The surface we set out to cover lay on thioredoxin from Negativicoccus succinicivorans. It was a patch of loops and neighbouring helix, offering a tryptophan, a methionine, several aspartates and some accessible backbone. All the structures and binding outcomes you will meet here were predicted by computer, not measured.

Here was the target: MANITEITTAQEFESEVKSEKGAVLVDFWASWCGPCKMITPVVDKLAEEYAGKIKVVKVNVDEGGDLAGQMDVMGVPSLIFFQNGEEVKRIVGNRPDELKAAFAEYAK

And here was our starting minibinder, 76 residues long: DEFSEEDLRELRELLEFYERQLREFPGPSDVRDFVRFMIRVIRRALRSEDRSEKARRLRNQREYYEEVLEELLAQQ

The two are predicted to dock like this:
Amino acid sequence: MANITEITTAQEFESEVKSEKGAVLVDFWASWCGPCKMITPVVDKLAEEYAGKIKVVKVNVDEGGDLAGQMDVMGVPSLIFFQNGEEVKRIVGNRPDELKAAFAEYAK
Amino acid sequence: DEFSEEDLRELRELLEFYERQLREFPGPSDVRDFVRFMIRVIRRALRSEDRSEKARRLRNQREYYEEVLEELLAQQ
Repeated sequence: MANITEITTAQEFESEVKSEKGAVLVDFWASWCGPCKMITPVVDKLAEEYAGKIKVVKVNVDEGGDLAGQMDVMGVPSLIFFQNGEEVKRIVGNRPDELKAAFAEYAK
Repeated sequence: DEFSEEDLRELRELLEFYERQLREFPGPSDVRDFVRFMIRVIRRALRSEDRSEKARRLRNQREYYEEVLEELLAQQ
């Protein structure tokens, strides 16, 4: 909870993600998405573990559909890492080991 | 990026399928939300420069999306 920001709009995306100098994870999810429910506790735990190193932002695609479309999200979960406002990695699906490795990589 | 008439037809048929599902589920539900998400994805694919690639991705995921719909319907 401490490092998780929920957004829905392109303006929020610009201010919370694109303008951020450090590392940001953007988690696109939906309530109808079973794999999202499975990865959520992993994301939440990593957000706490990497607080101050990686900012975590969440987008519900049913509320932020235009933003999801602009980011070419065709499925959920989509977990997208940004550094200095640029996308550096995208993980699609419930892939907890890959997610953990990416957190460690982009926290450096 | 080359776009074939078959890819366009396939995307339009898939869109029509989900638009029909939306009409059958008029109230708020996970089914309706999923169907609306799929409609957004397909409409954006139709406007995209890489329509053939997006059509291929949707085709490759067809069984998964059908299973999602079936599971959500079973929860109704």

The binder met the target with its second and third helices. A script chose replacements, and each trial was built on, and compared with, the best sequence so far, which I'll call the working design.

## Trial 1: R44T and K54I

R44T with K54I was expected to reduce affinity sharply. Binder R44, in helix 2, had hydrogen-bonded to the backbone of target G69, which threonine hardly reached. In helix 3, isoleucine kept K54's contact with target M74 but lost its salt bridge to target D72. Binder R57 also let go of both residues, and binder L58 left the methionine, so the disruption spread.

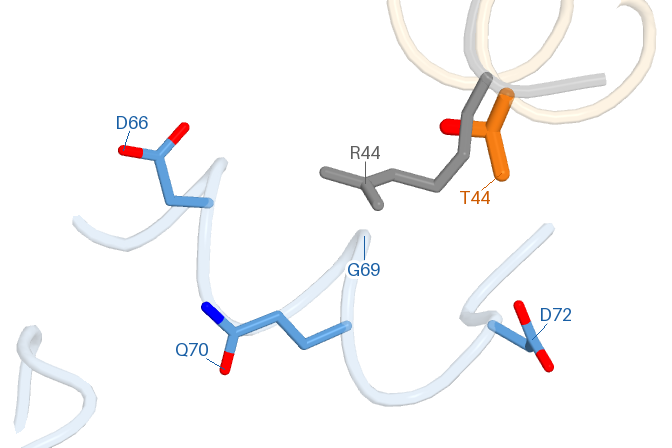
R44T beside target G69 and D72, with the old side chain gray, the new one orange and target residues blue. In every panel, a dashed line is a polar contact in that particular model; some don't hold up in repeat predictions, and the text doesn't count them.

## Trial 2: D30G and F34K

Pairing D30G with F34K was expected to reduce affinity. Binder D30, in helix 2, had hydrogen-bonded to target S31 and leaned on target W32; glycine only grazed the tryptophan. Lysine at binder position 34 still touched that ring, though perhaps less favorably than phenylalanine, and binder L72 lost contact with it.

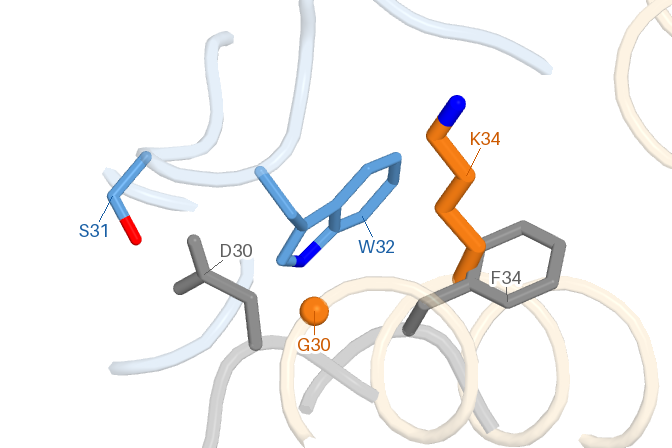
D30G and F34K beside target S31 and W32.

## Trial 3: D30L, L58A and L72Q

Next came D30L, L58A and L72Q, together expected to reduce affinity greatly. Binder D30 and L72 had touched target W32, and binder L58 had touched target M74. The variant could not be placed reliably, so a loss of hydrophobic contact at both sites was only a plausible reading.

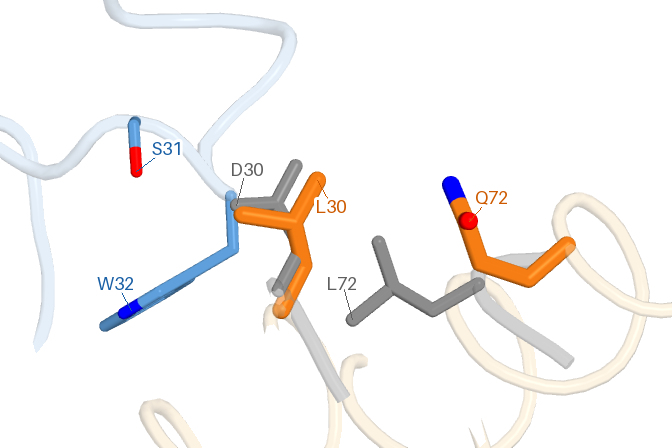
D30L and L72Q with target S31 and W32.

## Trial 4: D30E and R44V

With D30E and R44V, the expectation was reduced affinity. The longer glutamate stayed against target W32 without bonding to target S31, while valine could not supply arginine's hydrogen bond to target G69. Either loss might have contributed.

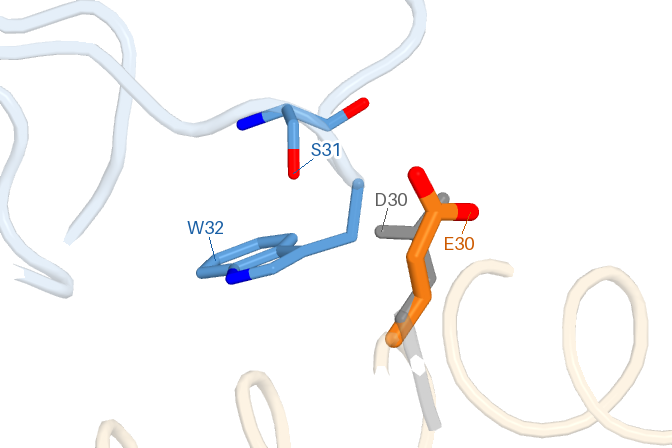
D30E near target S31 and W32.

## Trial 5: D30A and F37Y

D30A plus F37Y was expected to reduce affinity steeply. Alanine scarcely met target W32. Binder F37, in helix 2, had nestled among target W32, V61, M74 and G75. Tyrosine kept the first two contacts and hydrogen-bonded to the backbone of target V73 and M74. Burying a hydroxyl means stripping away its water, a cost the new bonds may not have repaid.

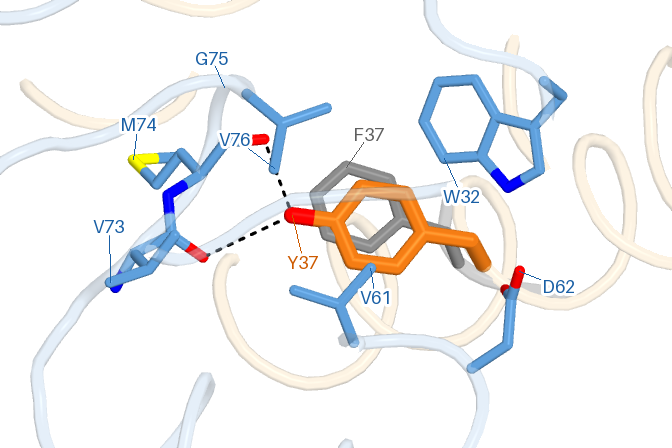
F37Y among target W32, V61, V73 and M74.

## Trial 6: D30W and Y64I

A large reduction in affinity was expected from D30W with Y64I. Binder Y64, in helix 3, had only brushed target P35 and V76. Tryptophan might have crowded target S31 and W32, but there was no dependable pose to show it.

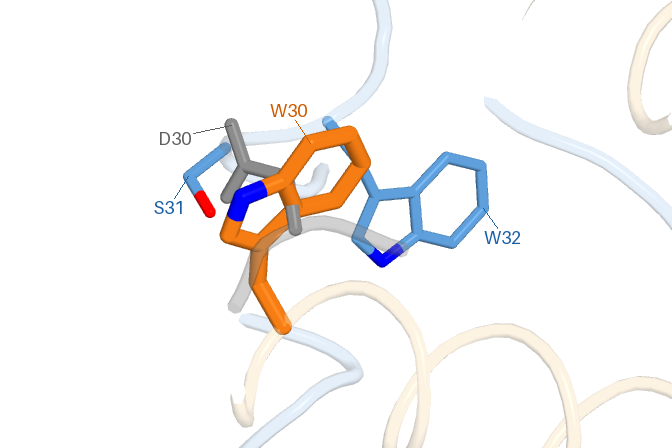
D30W next to target S31 and W32.

## Trial 7: F37L and L72K

F37L and L72K were expected to reduce affinity severely. Both original side chains had rested against target W32. Removing an aromatic ring and introducing a charge could each have weakened that hydrophobic cluster, although the variant's placement was uncertain.

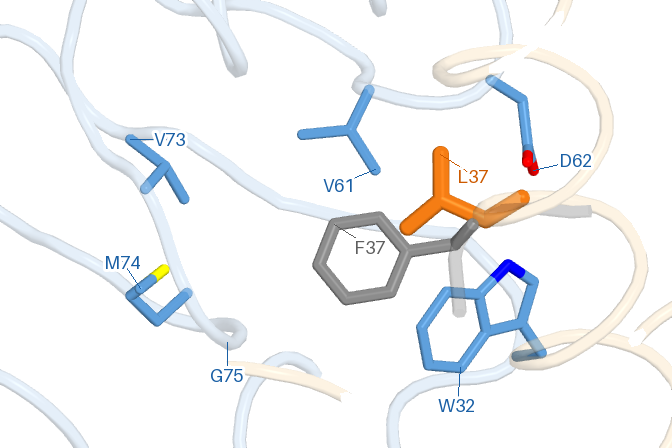
F37L among target W32, V61, M74 and G75.

## Trial 8: D33L and V68M

D33L with V68M was expected to enhance affinity. Binder D33, in helix 2, had held its negative charge close to target D62. Leucine removed that likely repulsion, kept the contact and also reached target W32. In helix 3, valine had hardly touched the tryptophan, whereas the longer methionine lay against it and target P35. Binder Y64 also gained a hydrogen bond to the backbone of target V76. Neither replacement was tested alone, and both entered the working design.

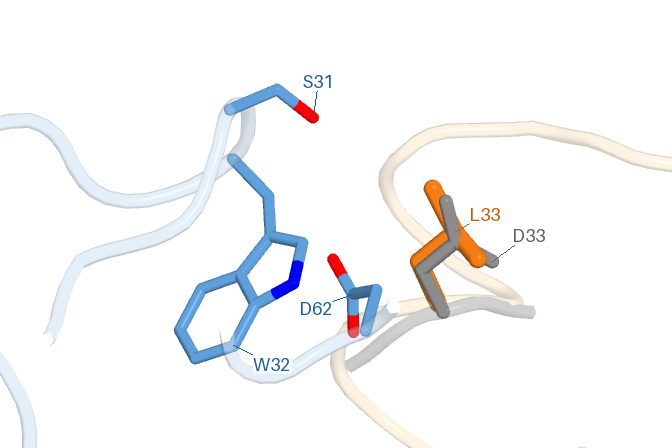
D33L beside target W32 and D62.

## Trial 9: F34R, R44H and M68F

Together, F34R, R44H and M68F were expected to reduce affinity greatly. Arginine still touched target W32, but brought charge to a hydrophobic contact. Histidine met target G69 without the hydrogen bond. Phenylalanine, stiffer than methionine, found no lasting contact. Elsewhere, binder Y64 lost its bond to target V76, and binder L72 left the tryptophan.

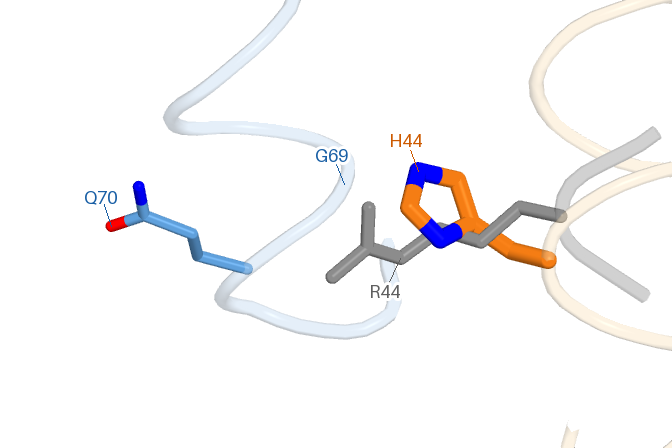
R44H with target G69 and Q70.

## Trial 10: E6R, D30S and L58I

The combination of E6R, D30S and L58I was expected to enhance affinity. Binder position 6, in helix 1, had no stable target contact before or after. Serine stayed against target W32 without the bond to target S31, suggesting that bond was dispensable, and isoleucine preserved the hydrophobic contact with target M74. The contacts did not explain the gain. All three replacements were carried forward.

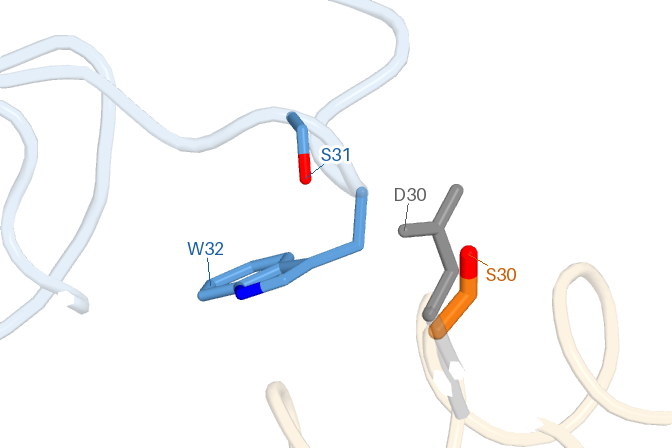
D30S beside target S31 and W32.

## Trial 11: D7A and R57K

D7A with R57K was expected to leave affinity about unchanged. Binder position 7 did not engage the target. Lysine lost arginine's salt bridge to target D72 and only skimmed target M74, perhaps tolerably because binder K54 still paired with the aspartate. The working design stayed as it was.

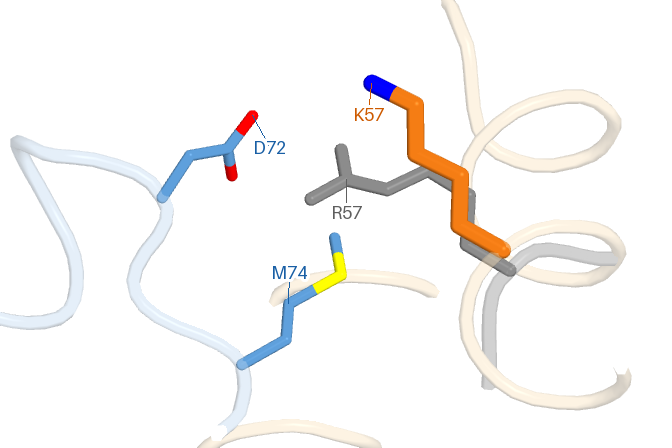
R57K near target D72 and M74.

## Trial 12: R44L and I58A

For R44L and I58A, affinity was expected to fall sharply. Leucine traded arginine's hold on target G69 and Q70 for contact with the charged target D72, probably a poor partner. Alanine fell short of target M74, and binder R57 lost touch with it too.

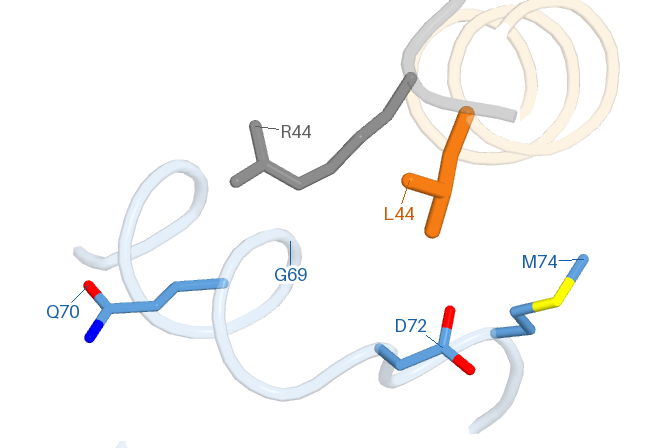
R44L with target G69, Q70 and D72.

## Trial 13: F37I and Q61Y

F37I and Q61Y were expected to reduce affinity heavily. Binder Q61, in helix 3, had only grazed target M74. Branched isoleucine may have fitted the phenylalanine's site poorly, or tyrosine may have been too bulky; no trustworthy pose emerged to decide.

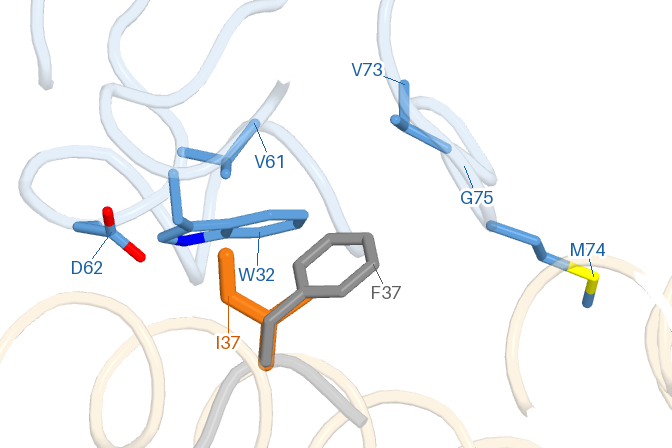
F37I, laid onto the working design's pose, among target W32, V61, M74 and G75.

## Trial 14: F37T and L72F

Then came F37T with L72F, expected to reduce affinity by a wide margin. Again the binding geometry was uncertain. Small, polar threonine probably could not span target W32 and M74, and the effect of enlarging binder L72 could not be separated out.

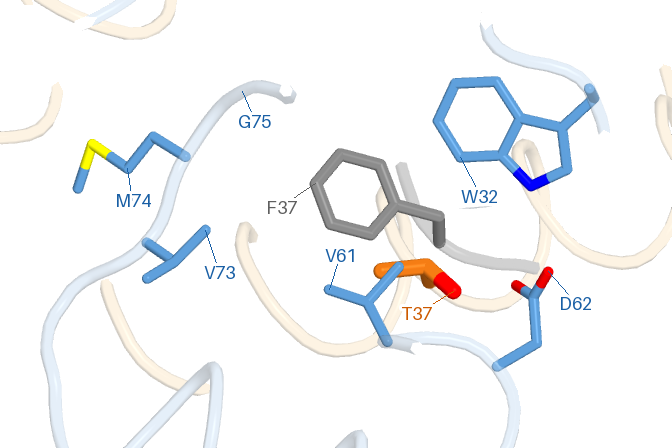
F37T, laid onto the working design's pose, near target W32, V61, M74 and G75.

## Trial 15: Q21N, Q61A and L69F

Little change in affinity was expected from Q21N, Q61A and L69F. Of these binder residues, only Q61 had touched the target, and faintly. That contact disappeared, as did the one between binder K54 and target M74, at no apparent net cost. None of the replacements was kept.

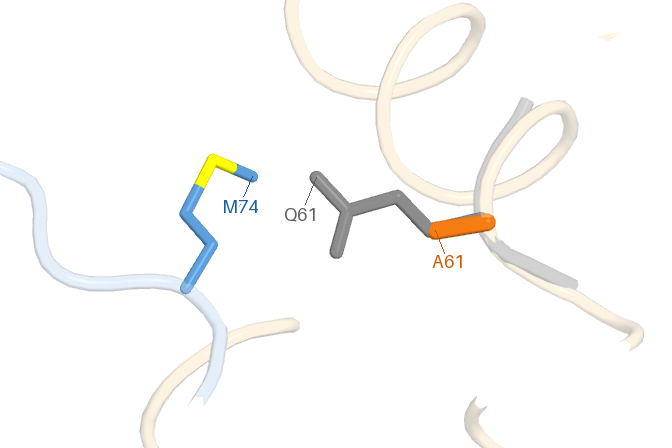
Q61A beside target M74.

## Trial 16: S48V, R57K and N60E

S48V, R57K and N60E were expected to reduce affinity strongly. Lysine touched target M74 without bridging to target D72, and binder R40 lost a salt bridge that the working design made to target D66. Since R57K had been tolerated in trial 11, I suspected the loop replacement S48V, the added charge of N60E in helix 3, or the combination, although neither position steadily contacted the target.

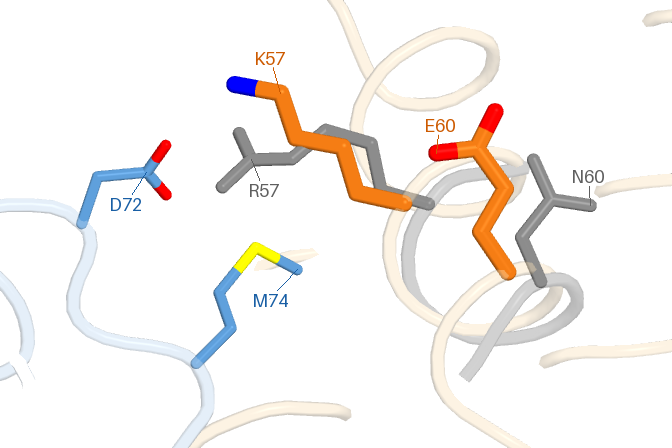
R57K and N60E with target D72 and M74.

## Trial 17: Y18I, S29K and S52K

Y18I, S29K and S52K, one in each helix, were expected to reduce affinity greatly. None of these positions held a lasting target contact before or after, so the contacts offered no explanation. Altered folding or charge remained a possibility.

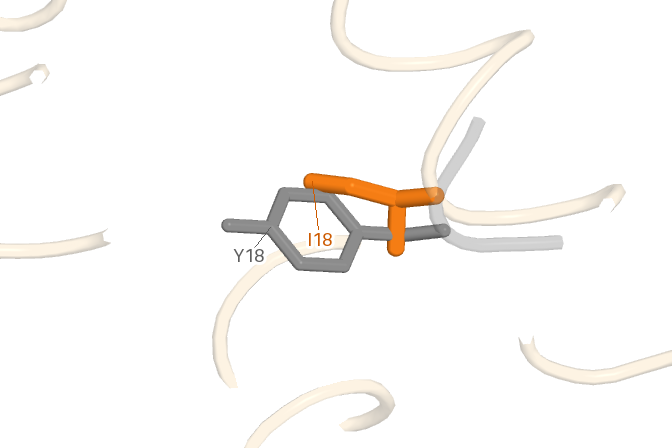
Y18I, with no target residue near enough to draw.

## The final design

The best design came from trial 10 and carried E6R, D30S, D33L, L58I and V68M. Together they were expected to enhance affinity greatly over the start, and the interface was modelled with confidence.

Its sequence was: DEFSERDLRELRELLEFYERQLREFPGPSSVRLFVRFMIRVIRRALRSEDRSEKARRIRNQREYYEEMLEELLAQQ

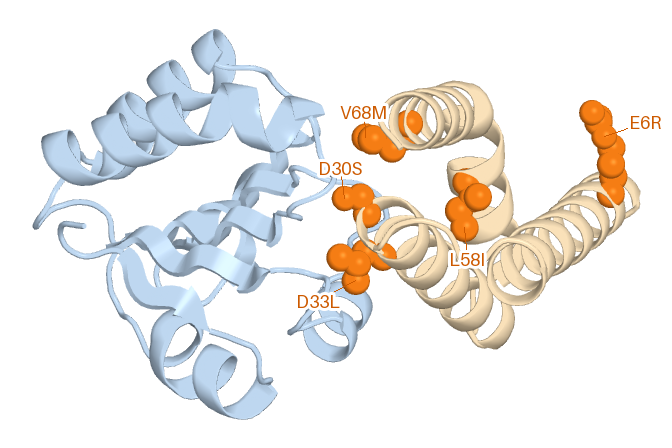
The final complex, with the target pale blue, the binder pale orange and side chains that differ from the start as orange spheres.

So what did this target want? The predictions favored phenylalanine at binder position 37, spanning target W32 and M74. Around the tryptophan they favored hydrophobic binder residues L33, F34, M68 and L72, with a small serine at 30. Against the methionine they favored the binder's aliphatic V41 and I58.

The favored polar contacts joined binder R44, Y64 and Y65 to the backbone of target G69, V76 and M74, respectively. Positive charges met the target's aspartates: binder R40 at target D66, and binder K54 and the more negotiable R57 at target D72.

Because replacements always came in groups, the warnings were inferences. The predictions leaned against an acid facing target D62, charged replacements at binder positions 34 and 72, alanine at 58, and giving up either the arginine at 44 or the phenylalanine at 37.